# Reading a nanobody interface with a Clostridium YmaF family protein

We start with this nanobody (VHH): EVQLLESGGGLVQPGGSLRLSCAASGFTSEPLYLSWVRQAPGKGPEWVSGIDESSGSTYYADSVKGRFTISRDNSKNTLYLQMNSLRAEDTAVYYCARLTLEEDGRFIVYRGQGTLVTVSS

Its target is a YmaF family protein from Clostridium: MKQSQTNKRQTHNHEFQSSVDYVKDGEGMEHSHRIAGVTGPSIKDGQSHVHKVNIFIDTSSDHYHEISGTTVPALYINGRKHVHLLMGTTTYDDGHEHNYYLTTLVEDPTTMQKDNKY

Computed backbone of the complex, before any changes:
């Protein structure tokens, strides 16, 4: 999400890495796909917030799928940093779909050194 | 071996109630987040409700607010979902899910095998 036109600060997003569940493809081969990406910016949801995701997952067994969804509200760790859960089912391709359930990384992980003295 | 085992599903009429249970065993790390996820026939998984263990705050999807209540019994390591005023669209397999933070900093999500709830006359 672009925020340059409002003169507002950007909010934040989260990196995530995971994989989908193993299933058989259209030829009967067990397989999975890797998930990697970054969420969109935060979207208010009551007293919390969520993020949208729309990505491709990688090729396996000569096919790929897409993931599209919205995270659950923020999950705070020790009152400072937070993560989100993201779950759903991929697009239906090659005669099947995959389920996934993942967490994001914390927001802004590269500046944690200021807070915790790595 | 860690395990999450859901129970309490069944057939109910619209307007009825059910209470789902999720027994956890074998875990050495405390949970950060406990939740219920459902998957209706022909649809993807949908988050239903969760408890942030650090604050005790509970969260609900808009579709279930006011009808469902999530709770936990720490002494029995069991998560519950009280479902009232059930509707046909609540028909789904319900899974419990557990988020842990491991000592090495990894987040790990565990999910059970699910319990079927059918709301039909």
């Amino acid at each position: 999400m672009k925020q340059s036109q409002t003169n507002k600060r950007q909010t934040h997003n989260h990196e995530f890495q995971s994989s989908v569940d193993y299933v058989k493809d259209g030829e009967g081969m067990e397989h999975s796909h890797r998930i990697a990406g970054v969420t969109g910016p935060s979207i208010k949801d009551g007293q919390s917030h969520v993020h949208k995701v729309n990505i491709f997952i990688d090729t396996s067994s000569d096919h790929y799928h897409e993931i599209s969804g919205t995270t659950v509200p923020a999950l705070y760790i020790n009152g400072r940093k937070h993560v989100h859960l993201l779950m759903g089912t991929t697009t239906y391709d090659d005669g099947h779909e995959h389920n996934y359930y993942l967490t994001t990384l914390v927001e802004d992980p590269t500046t944690m050194q200021k807070d915790n003295k790595y | 071996e860690v395990q999450l085992l859901e129970s309490g599903g069944g057939l109910v009429q619209p307007g009825g109630s059910l209470r789902l249970s999720c027994a956890a065993s074998g875990f050495t790390s405390e949970p950060l987040y406990l939740s219920w996820v459902r998957q209706a026939p022909g649809k993807g998984p949908e988050w239903v409700s969760g408890i942030d263990e650090s604050s005790g705050s509970t969260y609900y999807a808009d579709s279930v607010k006011g009808r469902f209540t999530i709770s936990r019994d720490n002494s029995k390591n069991t998560l519950y979902l009280q479902m009232n005023s059930l509707r046909a669209e609540d028909t789904a397999v319900y899974y419990c899910a557990r988020l842990t933070l491991e000592e090495d900093g990894r987040f790990i999500v565990y999910r059970g095998q699910g319990t079927l709830v059918t709301v039909s006359s």

All structures and binding effects here come from computation, and only experiments could confirm them. Numbering is sequential along each chain, not by an antibody scheme, and mutations are always in the binder.

The nanobody lies against a largely hydrophobic surface of strands and loops. In its framework, Val37 meets target Met87, Pro45 rests on target Gly88, Thr89 and Asn99, and Trp47 covers target Val72, Pro73 and Met87. Among its binding loops, CDR1 places Tyr33 on target Leu75, while CDR3 sets Phe107 against target Ile77, Val83 and Thr103.

## Design 1

Phe107 has those CDR3 contacts, while in CDR2 Asp52 grazes target Leu75 and Tyr76, Ser54 grazes Tyr76, and Gly56 has no partner. What follows from aspartate 52 to asparagine, serine 54 to aspartate, glycine 56 to aspartate and phenylalanine 107 to leucine?

Prediction: The set is expected to be harmless, and the parent stays. Leu107 holds only target Val83, but new hydrogen bonds may compensate: Asn52 to the target's Ala74 backbone, and the binder's Gly44 backbone to target Thr89.

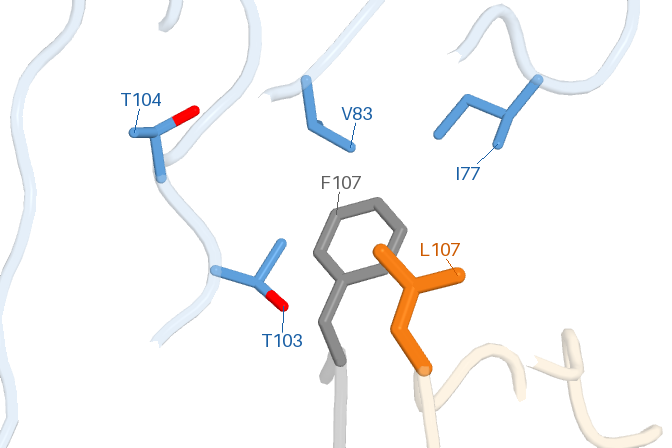
Phenylalanine 107 to leucine beside target Ile77, Val83, Thr103 and Thr104, with the old side chain gray, the new orange and the target blue. Each close-up shows one of several predicted models, with close polar atoms joined by dashes; the text counts only contacts that most of the models share.

## Design 2

Ser35 in CDR1 has no stable contact, and Tyr59 in CDR2 only brushes target Ala74. What about serine 35 to arginine with tyrosine 59 to alanine?

Prediction: Binding is predicted to be severely impaired. No reliable pose emerges, so crowding by the long, charged arginine is only a guess.

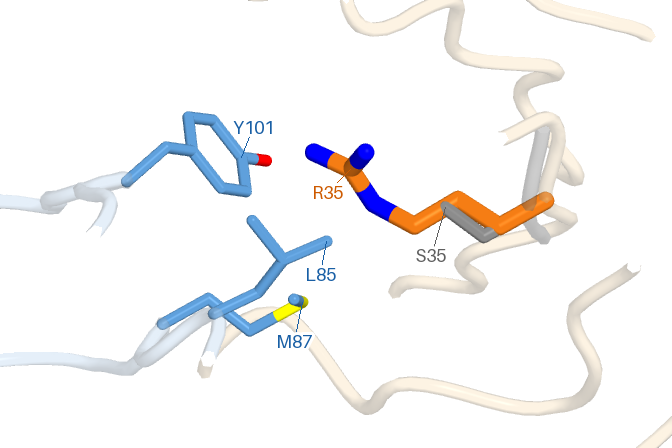
Serine 35 to arginine near target Leu85, Met87 and Tyr101.

## Design 3

Tyr59 skims target Ala74, and Phe107 covers target Ile77, Val83 and Thr103. How do tyrosine 59 to aspartate and phenylalanine 107 to leucine fare?

Prediction: Computed binding is essentially unchanged, so the parent remains. Leu107 keeps only target Val83 and binder Trp47 leaves target Pro73, perhaps offset by binder Val109 settling on target Thr103.

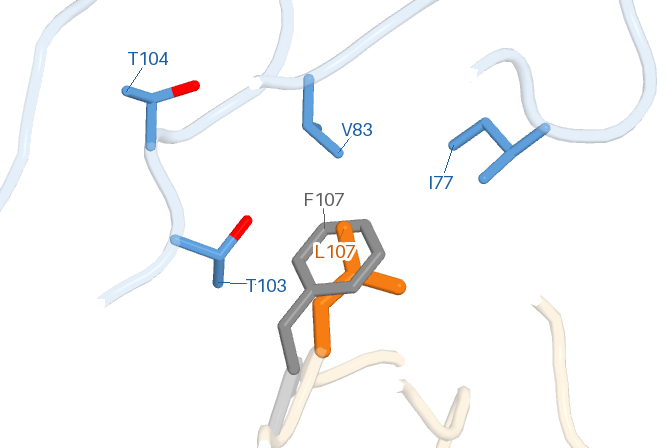
Phenylalanine 107 to leucine near target Ile77, Val83 and Thr103.

## Design 4

Neither Glu53 in CDR2 nor Asp104 in CDR3 steadily touches the target. What do glutamate 53 to threonine and aspartate 104 to glutamate do?

Prediction: They are predicted to be harmless and are not kept. Both positions remain unengaged, which probably explains it, although the binder's Gly44 backbone bonds to target Thr89.

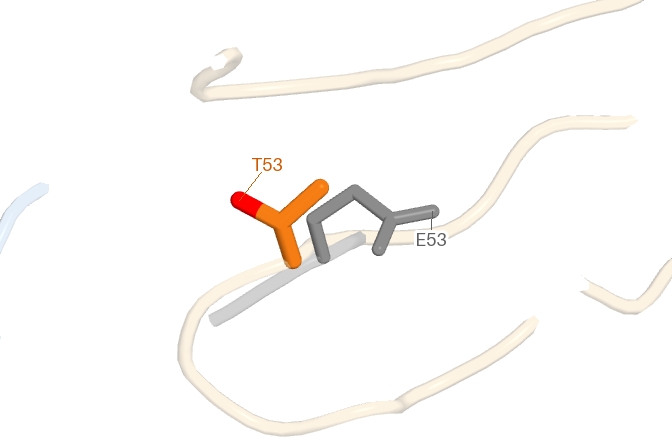
Glutamate 53 to threonine, with no target residue close enough to draw.

## Design 5

In CDR3, Ala97 lacks a partner, while Phe107 lies on target Ile77, Val83 and Thr103. What if we change alanine 97 to threonine and phenylalanine 107 to arginine?

Prediction: The pair is predicted to diminish binding. The complex cannot be placed with confidence; a charge plausibly suits this greasy patch poorly, but Thr97 may contribute.

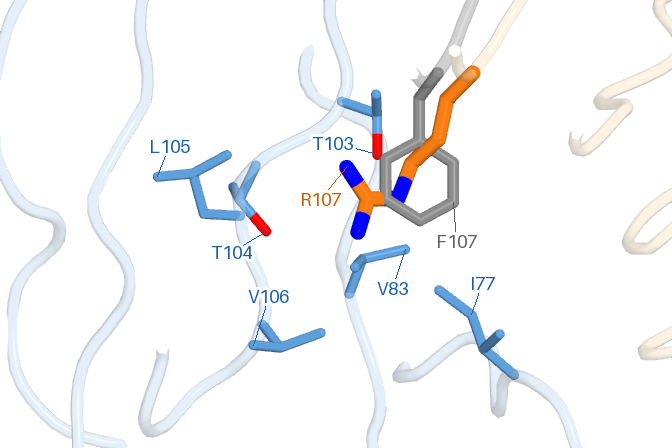
Phenylalanine 107 to arginine near target Ile77, Val83, Thr103 and Val106.

## Design 6

Leu34 in CDR1 makes no lasting contact, and Asp52 grazes target Leu75 and Tyr76. Do leucine 34 to methionine and aspartate 52 to asparagine matter?

Prediction: The modelled effect is neutral, and the parent stands. Met34 stays unengaged and Asn52 only skims target Ala74, Leu75 and Tyr76, so the interface seems little altered.

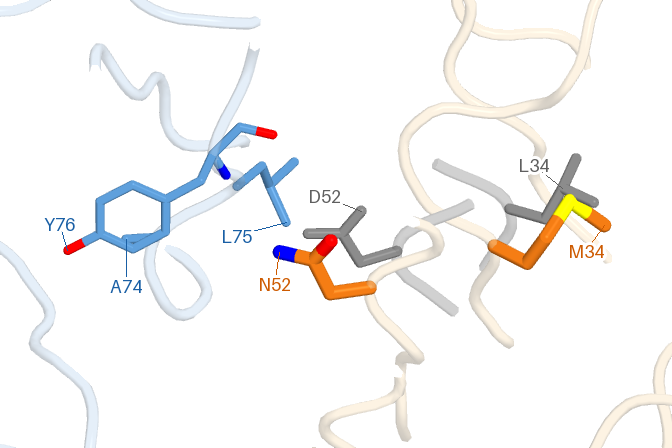
Aspartate 52 to asparagine and leucine 34 to methionine, with target Ala74, Leu75 and Tyr76.

## Design 7

Tyr33 rests on target Leu75, and Val109 in CDR3 just reaches target Leu85. What comes of tyrosine 33 to valine and valine 109 to isoleucine?

Prediction: This design is predicted to improve binding and becomes the parent. Val33 keeps target Leu75, and Ile109 presses on target Leu102 and Thr103. Binder Leu32, Pro45 and Tyr59 gain target Ile77, Met87 and Leu75, respectively. Less bulk at 33 and more reach at 109 may let the surfaces settle together, though neither mutation is tested alone.

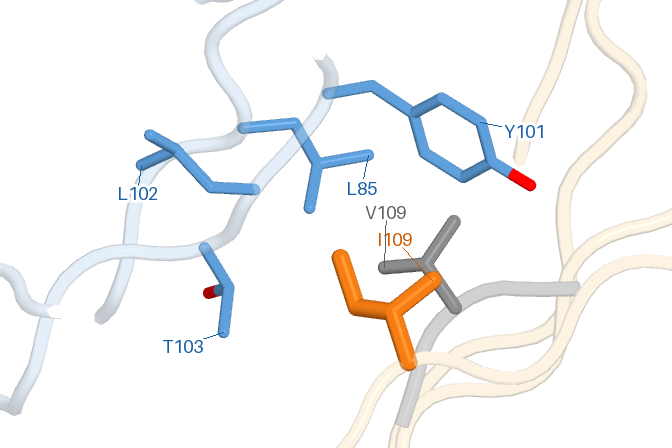
Valine 109 to isoleucine near target Leu85, Tyr101, Leu102 and Thr103.

## Design 8

Leu32 in CDR1 now meets target Ile77, and Phe107 spans target Ile77, Val83, Thr103 and Val106. Ser35 and Asp52 graze target Leu85 and Tyr76, respectively. What about leucine 32 to isoleucine, serine 35 to leucine, aspartate 52 to phenylalanine and phenylalanine 107 to valine?

Prediction: Together they are predicted to be harmful. Phe52 gains target Leu75 as binder Tyr59 loses it, and Ile32 keeps target Ile77. Val107 reaches only target Val83 and Thr103, and that reduced coverage may be the cost.

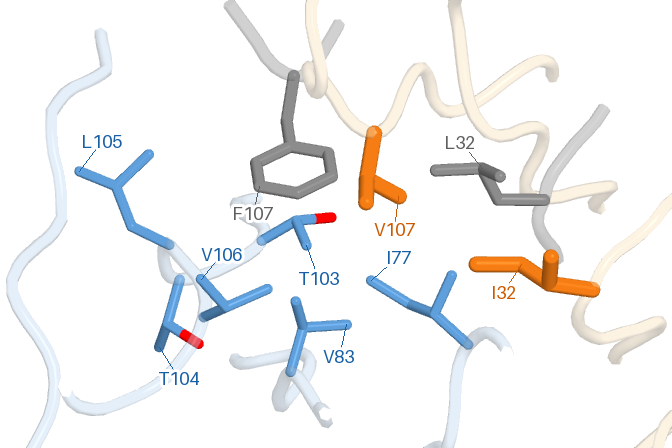
Phenylalanine 107 to valine and leucine 32 to isoleucine, with target Ile77, Val83, Thr103 and Val106.

## Design 9

Val33 touches target Leu75, Asp52 skims target Tyr76, Phe107 fills its patch, and Ile109 meets target Leu102 and Thr103. How do valine 33 to leucine, aspartate 52 to arginine, phenylalanine 107 to leucine and isoleucine 109 to lysine compare?

Prediction: Modelled binding diminishes. Lys109 lies against target Tyr101 and bonds to its backbone, but binder Arg111 loses its bond to that residue. Leu107 retains only target Thr103, so lost hydrophobic packing probably outweighs the gains.

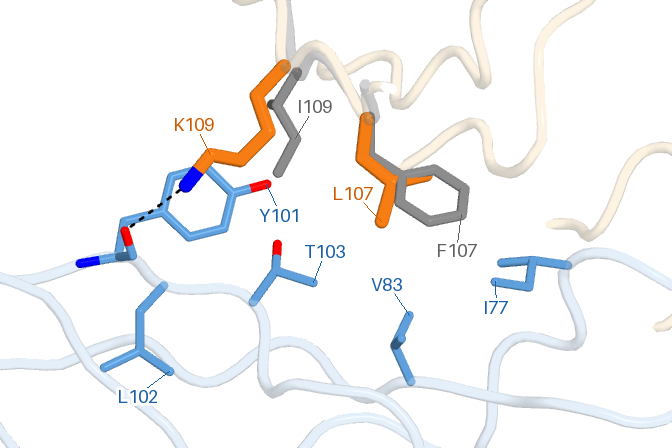
Phenylalanine 107 to leucine and isoleucine 109 to lysine near target Val83, Tyr101 and Thr103, with the old binder laid onto the new pose.

## Design 10

Asp52 grazes target Tyr76, Ser54 bonds to the target's Asn78 backbone, Leu101 in CDR3 is unengaged, and Phe107 covers target Ile77, Val83, Thr103 and Val106. What follows from aspartate 52 to asparagine, serine 54 to aspartate, leucine 101 to glutamate and phenylalanine 107 to tyrosine?

Prediction: The combination is predicted to boost binding and is carried forward. Tyr107 preserves the ring's contacts, Asn52 bonds to the target's Tyr76 backbone, and Asp54 and Glu101 have no steady partners. Binder Ile109 shifts from target Leu102 and Thr103 to Leu85. Retained aromatic packing with rearranged hydrogen bonding may help, but the credit cannot be divided.

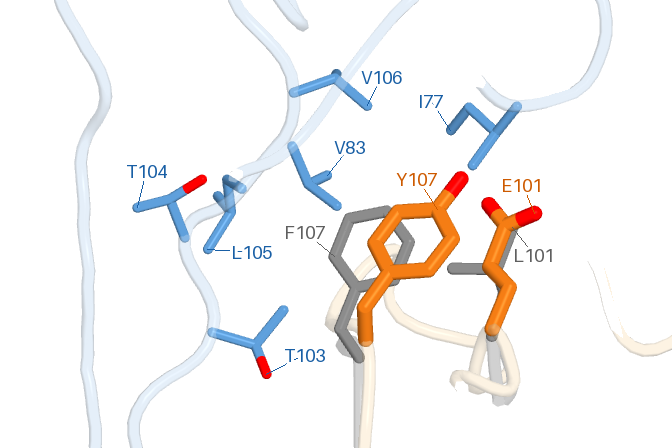
Phenylalanine 107 to tyrosine and leucine 101 to glutamate, with target Ile77, Val83, Thr103 and Val106.

## Design 11

Leu32 sits on target Ile77 and Val33 on target Leu75. What happens with leucine 32 to tyrosine and valine 33 to tyrosine?

Prediction: The rings are predicted to impair binding. Tyr32 adds target Asn78 and Tyr33 adds target Leu85, yet binder Leu99 and Tyr107 lose target Thr103, and binder Pro45 loses target Tyr101. Bulk in CDR1 may lever other regions away.

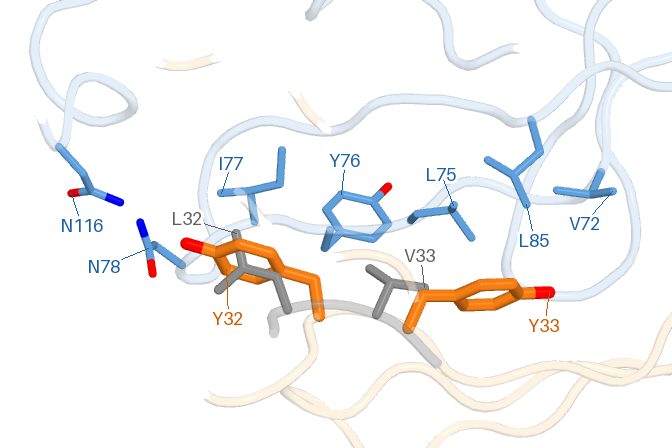
Leucine 32 to tyrosine and valine 33 to tyrosine near target Leu75, Ile77, Asn78 and Leu85.

## Design 12

Val33 contacts target Leu75, and Tyr107 spans target Ile77, Val83, Thr103 and Val106. What of valine 33 to tyrosine with tyrosine 107 to leucine?

Prediction: This exchange is predicted to be harmful. Tyr33 adds target Leu85, but Leu107 holds only target Val83, binder Leu32 leaves target Ile77, and binder Asn52 loses its hydrogen bond. Leucine at 107 is tolerated in the starting design, so its effect may depend on its surroundings.

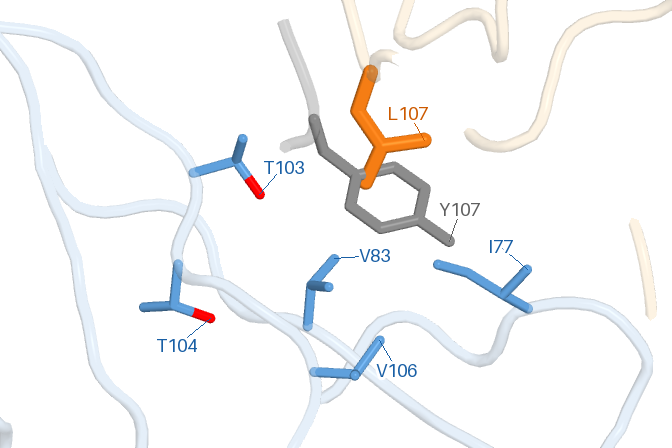
Tyrosine 107 to leucine near target Ile77, Val83, Thr103 and Val106.

## Design 13

Val33 and Tyr107 start from those same contacts, while Leu34 and Glu101 have none that persist. What if valine 33 to tyrosine and tyrosine 107 to leucine join leucine 34 to methionine and glutamate 101 to leucine?

Prediction: Binding is again expected to diminish. Met34 and Leu101 find no partner, and target Ile77 loses both binder Leu32 and position 107. Gains such as binder Ala97 on target Tyr101 apparently cannot compensate.

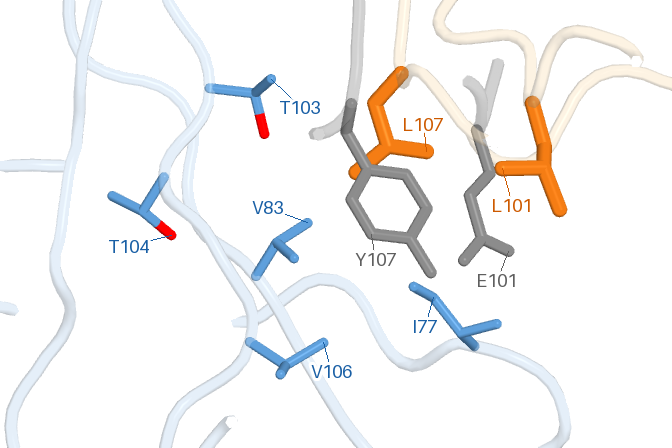
Tyrosine 107 to leucine and glutamate 101 to leucine, with target Ile77, Val83 and Thr103.

## Design 14

Val33 meets target Leu75, Tyr59 meets target Pro73, and in CDR3 Leu99 bridges target Leu85 and Thr103 beside Tyr107's patch. How do valine 33 to glutamine, tyrosine 59 to threonine, leucine 99 to phenylalanine and tyrosine 107 to tryptophan fare?

Prediction: They are predicted to impair binding. Gln33 and Thr59 keep their partners, but Phe99 loses target Thr103, Trp107 loses target Thr103 and Val106, and binder Ile109 leaves target Leu85. Shape seems to matter more than size.

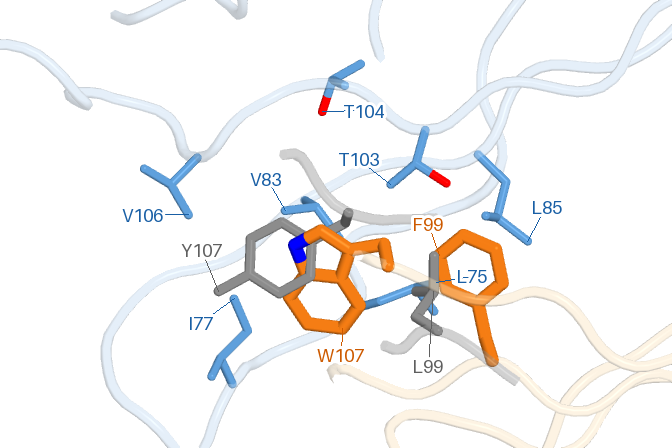
Tyrosine 107 to tryptophan and leucine 99 to phenylalanine near target Ile77, Val83, Leu85 and Thr103.

## Design 15

Asn52 bonds to target Tyr76, and Leu99 touches target Leu85 and Thr103. In CDR3, Gly105 and Arg106 brush target Leu105, with Arg106 also skimming target Gln17. What about asparagine 52 to phenylalanine, leucine 99 to phenylalanine, glycine 105 to asparagine and arginine 106 to lysine?

Prediction: Computed binding diminishes sharply. Phe52 trades the hydrogen bond for contact with target Leu75, while Asn105 and Lys106 disengage. Phe99 adds target Val83 but may displace its neighbors, as binder Tyr107 loses target Val106 and binder Ile109 loses target Leu85.

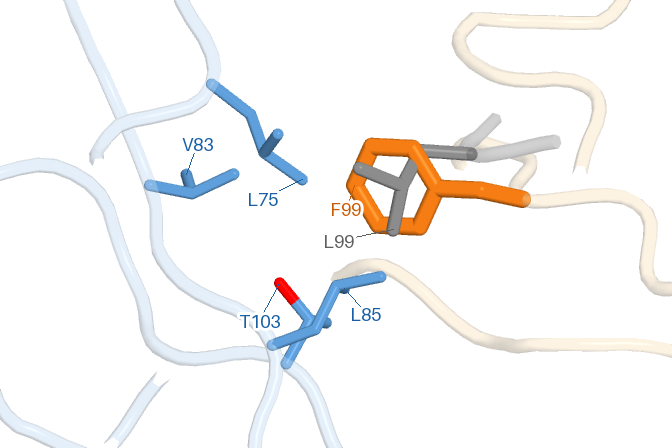
Leucine 99 to phenylalanine near target Leu75, Val83, Leu85 and Thr103.

## Design 16

Tyr107 covers target Ile77, Val83, Thr103 and Val106, and Ile109 lies on target Leu85 and Tyr101. What do tyrosine 107 to glycine and isoleucine 109 to serine bring?

Prediction: The pair is predicted to be very harmful, and no dependable pose is found. Removing so much nonpolar surface probably deprives CDR3 of its anchor.

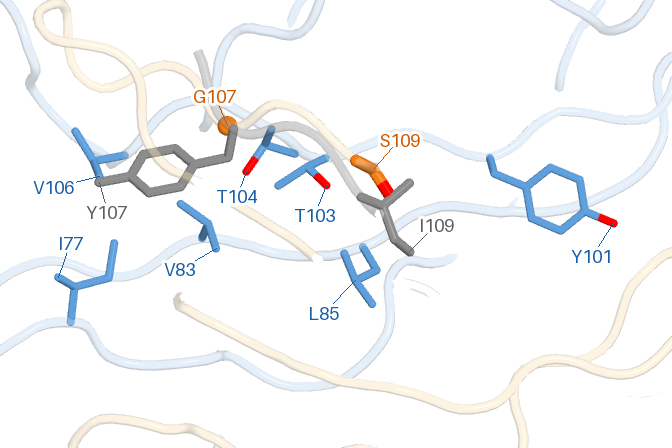
Tyrosine 107 to glycine and isoleucine 109 to serine near target Ile77, Val83, Leu85 and Tyr101.

## Design 17

Glu30 in CDR1 is unengaged, Tyr59 meets target Pro73, Leu99 meets target Leu85 and Thr103, and Arg106 grazes target Gln17 and Leu105. What follows from glutamate 30 to aspartate, tyrosine 59 to phenylalanine, leucine 99 to glutamate and arginine 106 to lysine?

Prediction: These are predicted to impair binding greatly. Phe59 moves to target Leu75, Glu99 only skims target Thr103, and binder Tyr107 and Ile109 lose target Val106 and Leu85, respectively. A carboxylate amid hydrophobic packing is a likely contributor.

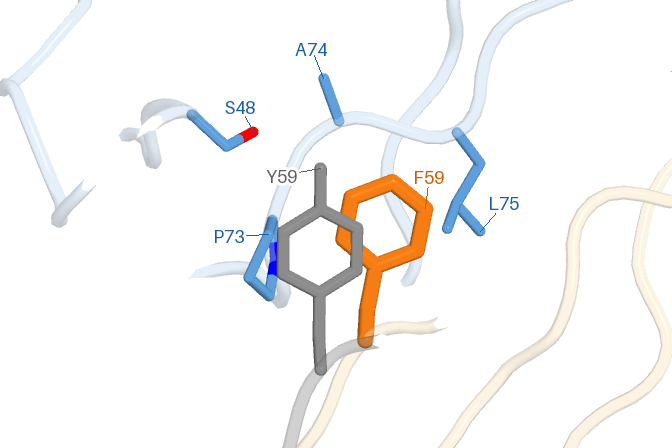
Tyrosine 59 to phenylalanine near target Ser48, Pro73, Ala74 and Leu75.

## Design 18

Neither Ser29 in CDR1 nor Gly56 in CDR2 has a steady partner. What comes of serine 29 to phenylalanine and glycine 56 to aspartate?

Prediction: The mutations are predicted to be helpful, giving a new parent. Neither new residue engages the target, and binder Asn52 loses its bond to target Tyr76, so the contacts do not explain the gain.

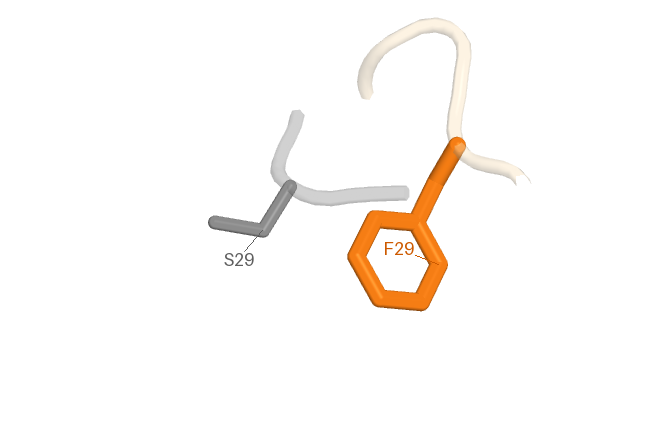
Serine 29 to phenylalanine, with the old binder laid onto the new pose and no target residue near enough to draw.

## Design 19

Gly105 brushes target Leu105, and Tyr107 now rests on target Ile77, Val83 and Val106. What about glycine 105 to arginine with tyrosine 107 to phenylalanine?

Prediction: Binding is predicted to diminish, so the parent stays. Arg105 bonds to the target's Pro109 backbone and Phe107 adds target Thr103, gains that leave the decline unexplained.

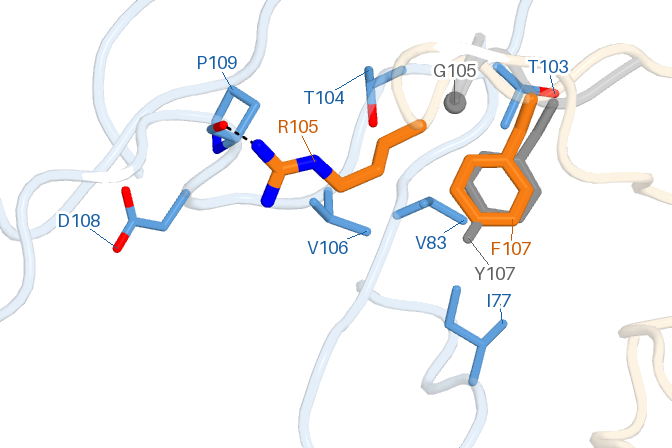
Tyrosine 107 to phenylalanine and glycine 105 to arginine near target Ile77, Val83, Thr103 and Pro109.

## What this target wants

The best overall is design 18: EVQLLESGGGLVQPGGSLRLSCAASGFTFEPLVLSWVRQAPGKGPEWVSGINEDSDSTYYADSVKGRFTISRDNSKNTLYLQMNSLRAEDTAVYYCARLTEEEDGRYIIYRGQGTLVTVSS

It carries the mutations of designs 7, 10 and 18, has a confidently modelled interface, and is predicted to bind far better than the start.

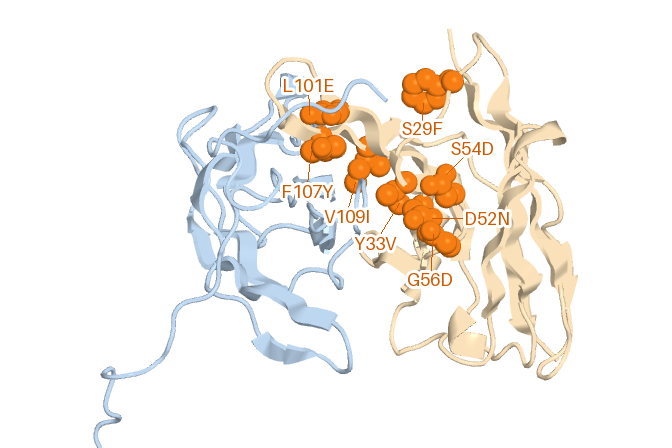
The final complex, with the target pale blue, the binder pale orange and side chains that differ from the start as orange spheres.

The predictions favor a broad hydrophobic footprint. Binder Val37, Pro45 and Trp47 surround target Met87, and binder Arg111 hydrogen-bonds to target Tyr101, though none of these is varied. Along the target loop, binder Leu32 meets Ile77, while binder Tyr59 covers Leu75 and bonds to the Tyr76 backbone.

In CDR3, they favor tyrosine at 107 over target Ile77, Val83 and Val106, leucine at 99 against target Leu85 and Thr103, and isoleucine at 109 beside target Leu85. In CDR1, compact valine at 33 accompanies the better designs.

They disfavor designs with charge at binder positions 99, 107 or 109, very small residues at 107 and 109, or added bulk at 33, 35 and 99. Because these mutations come in groups, each preference is an inference, and any new contact is best weighed against the packing lost around it.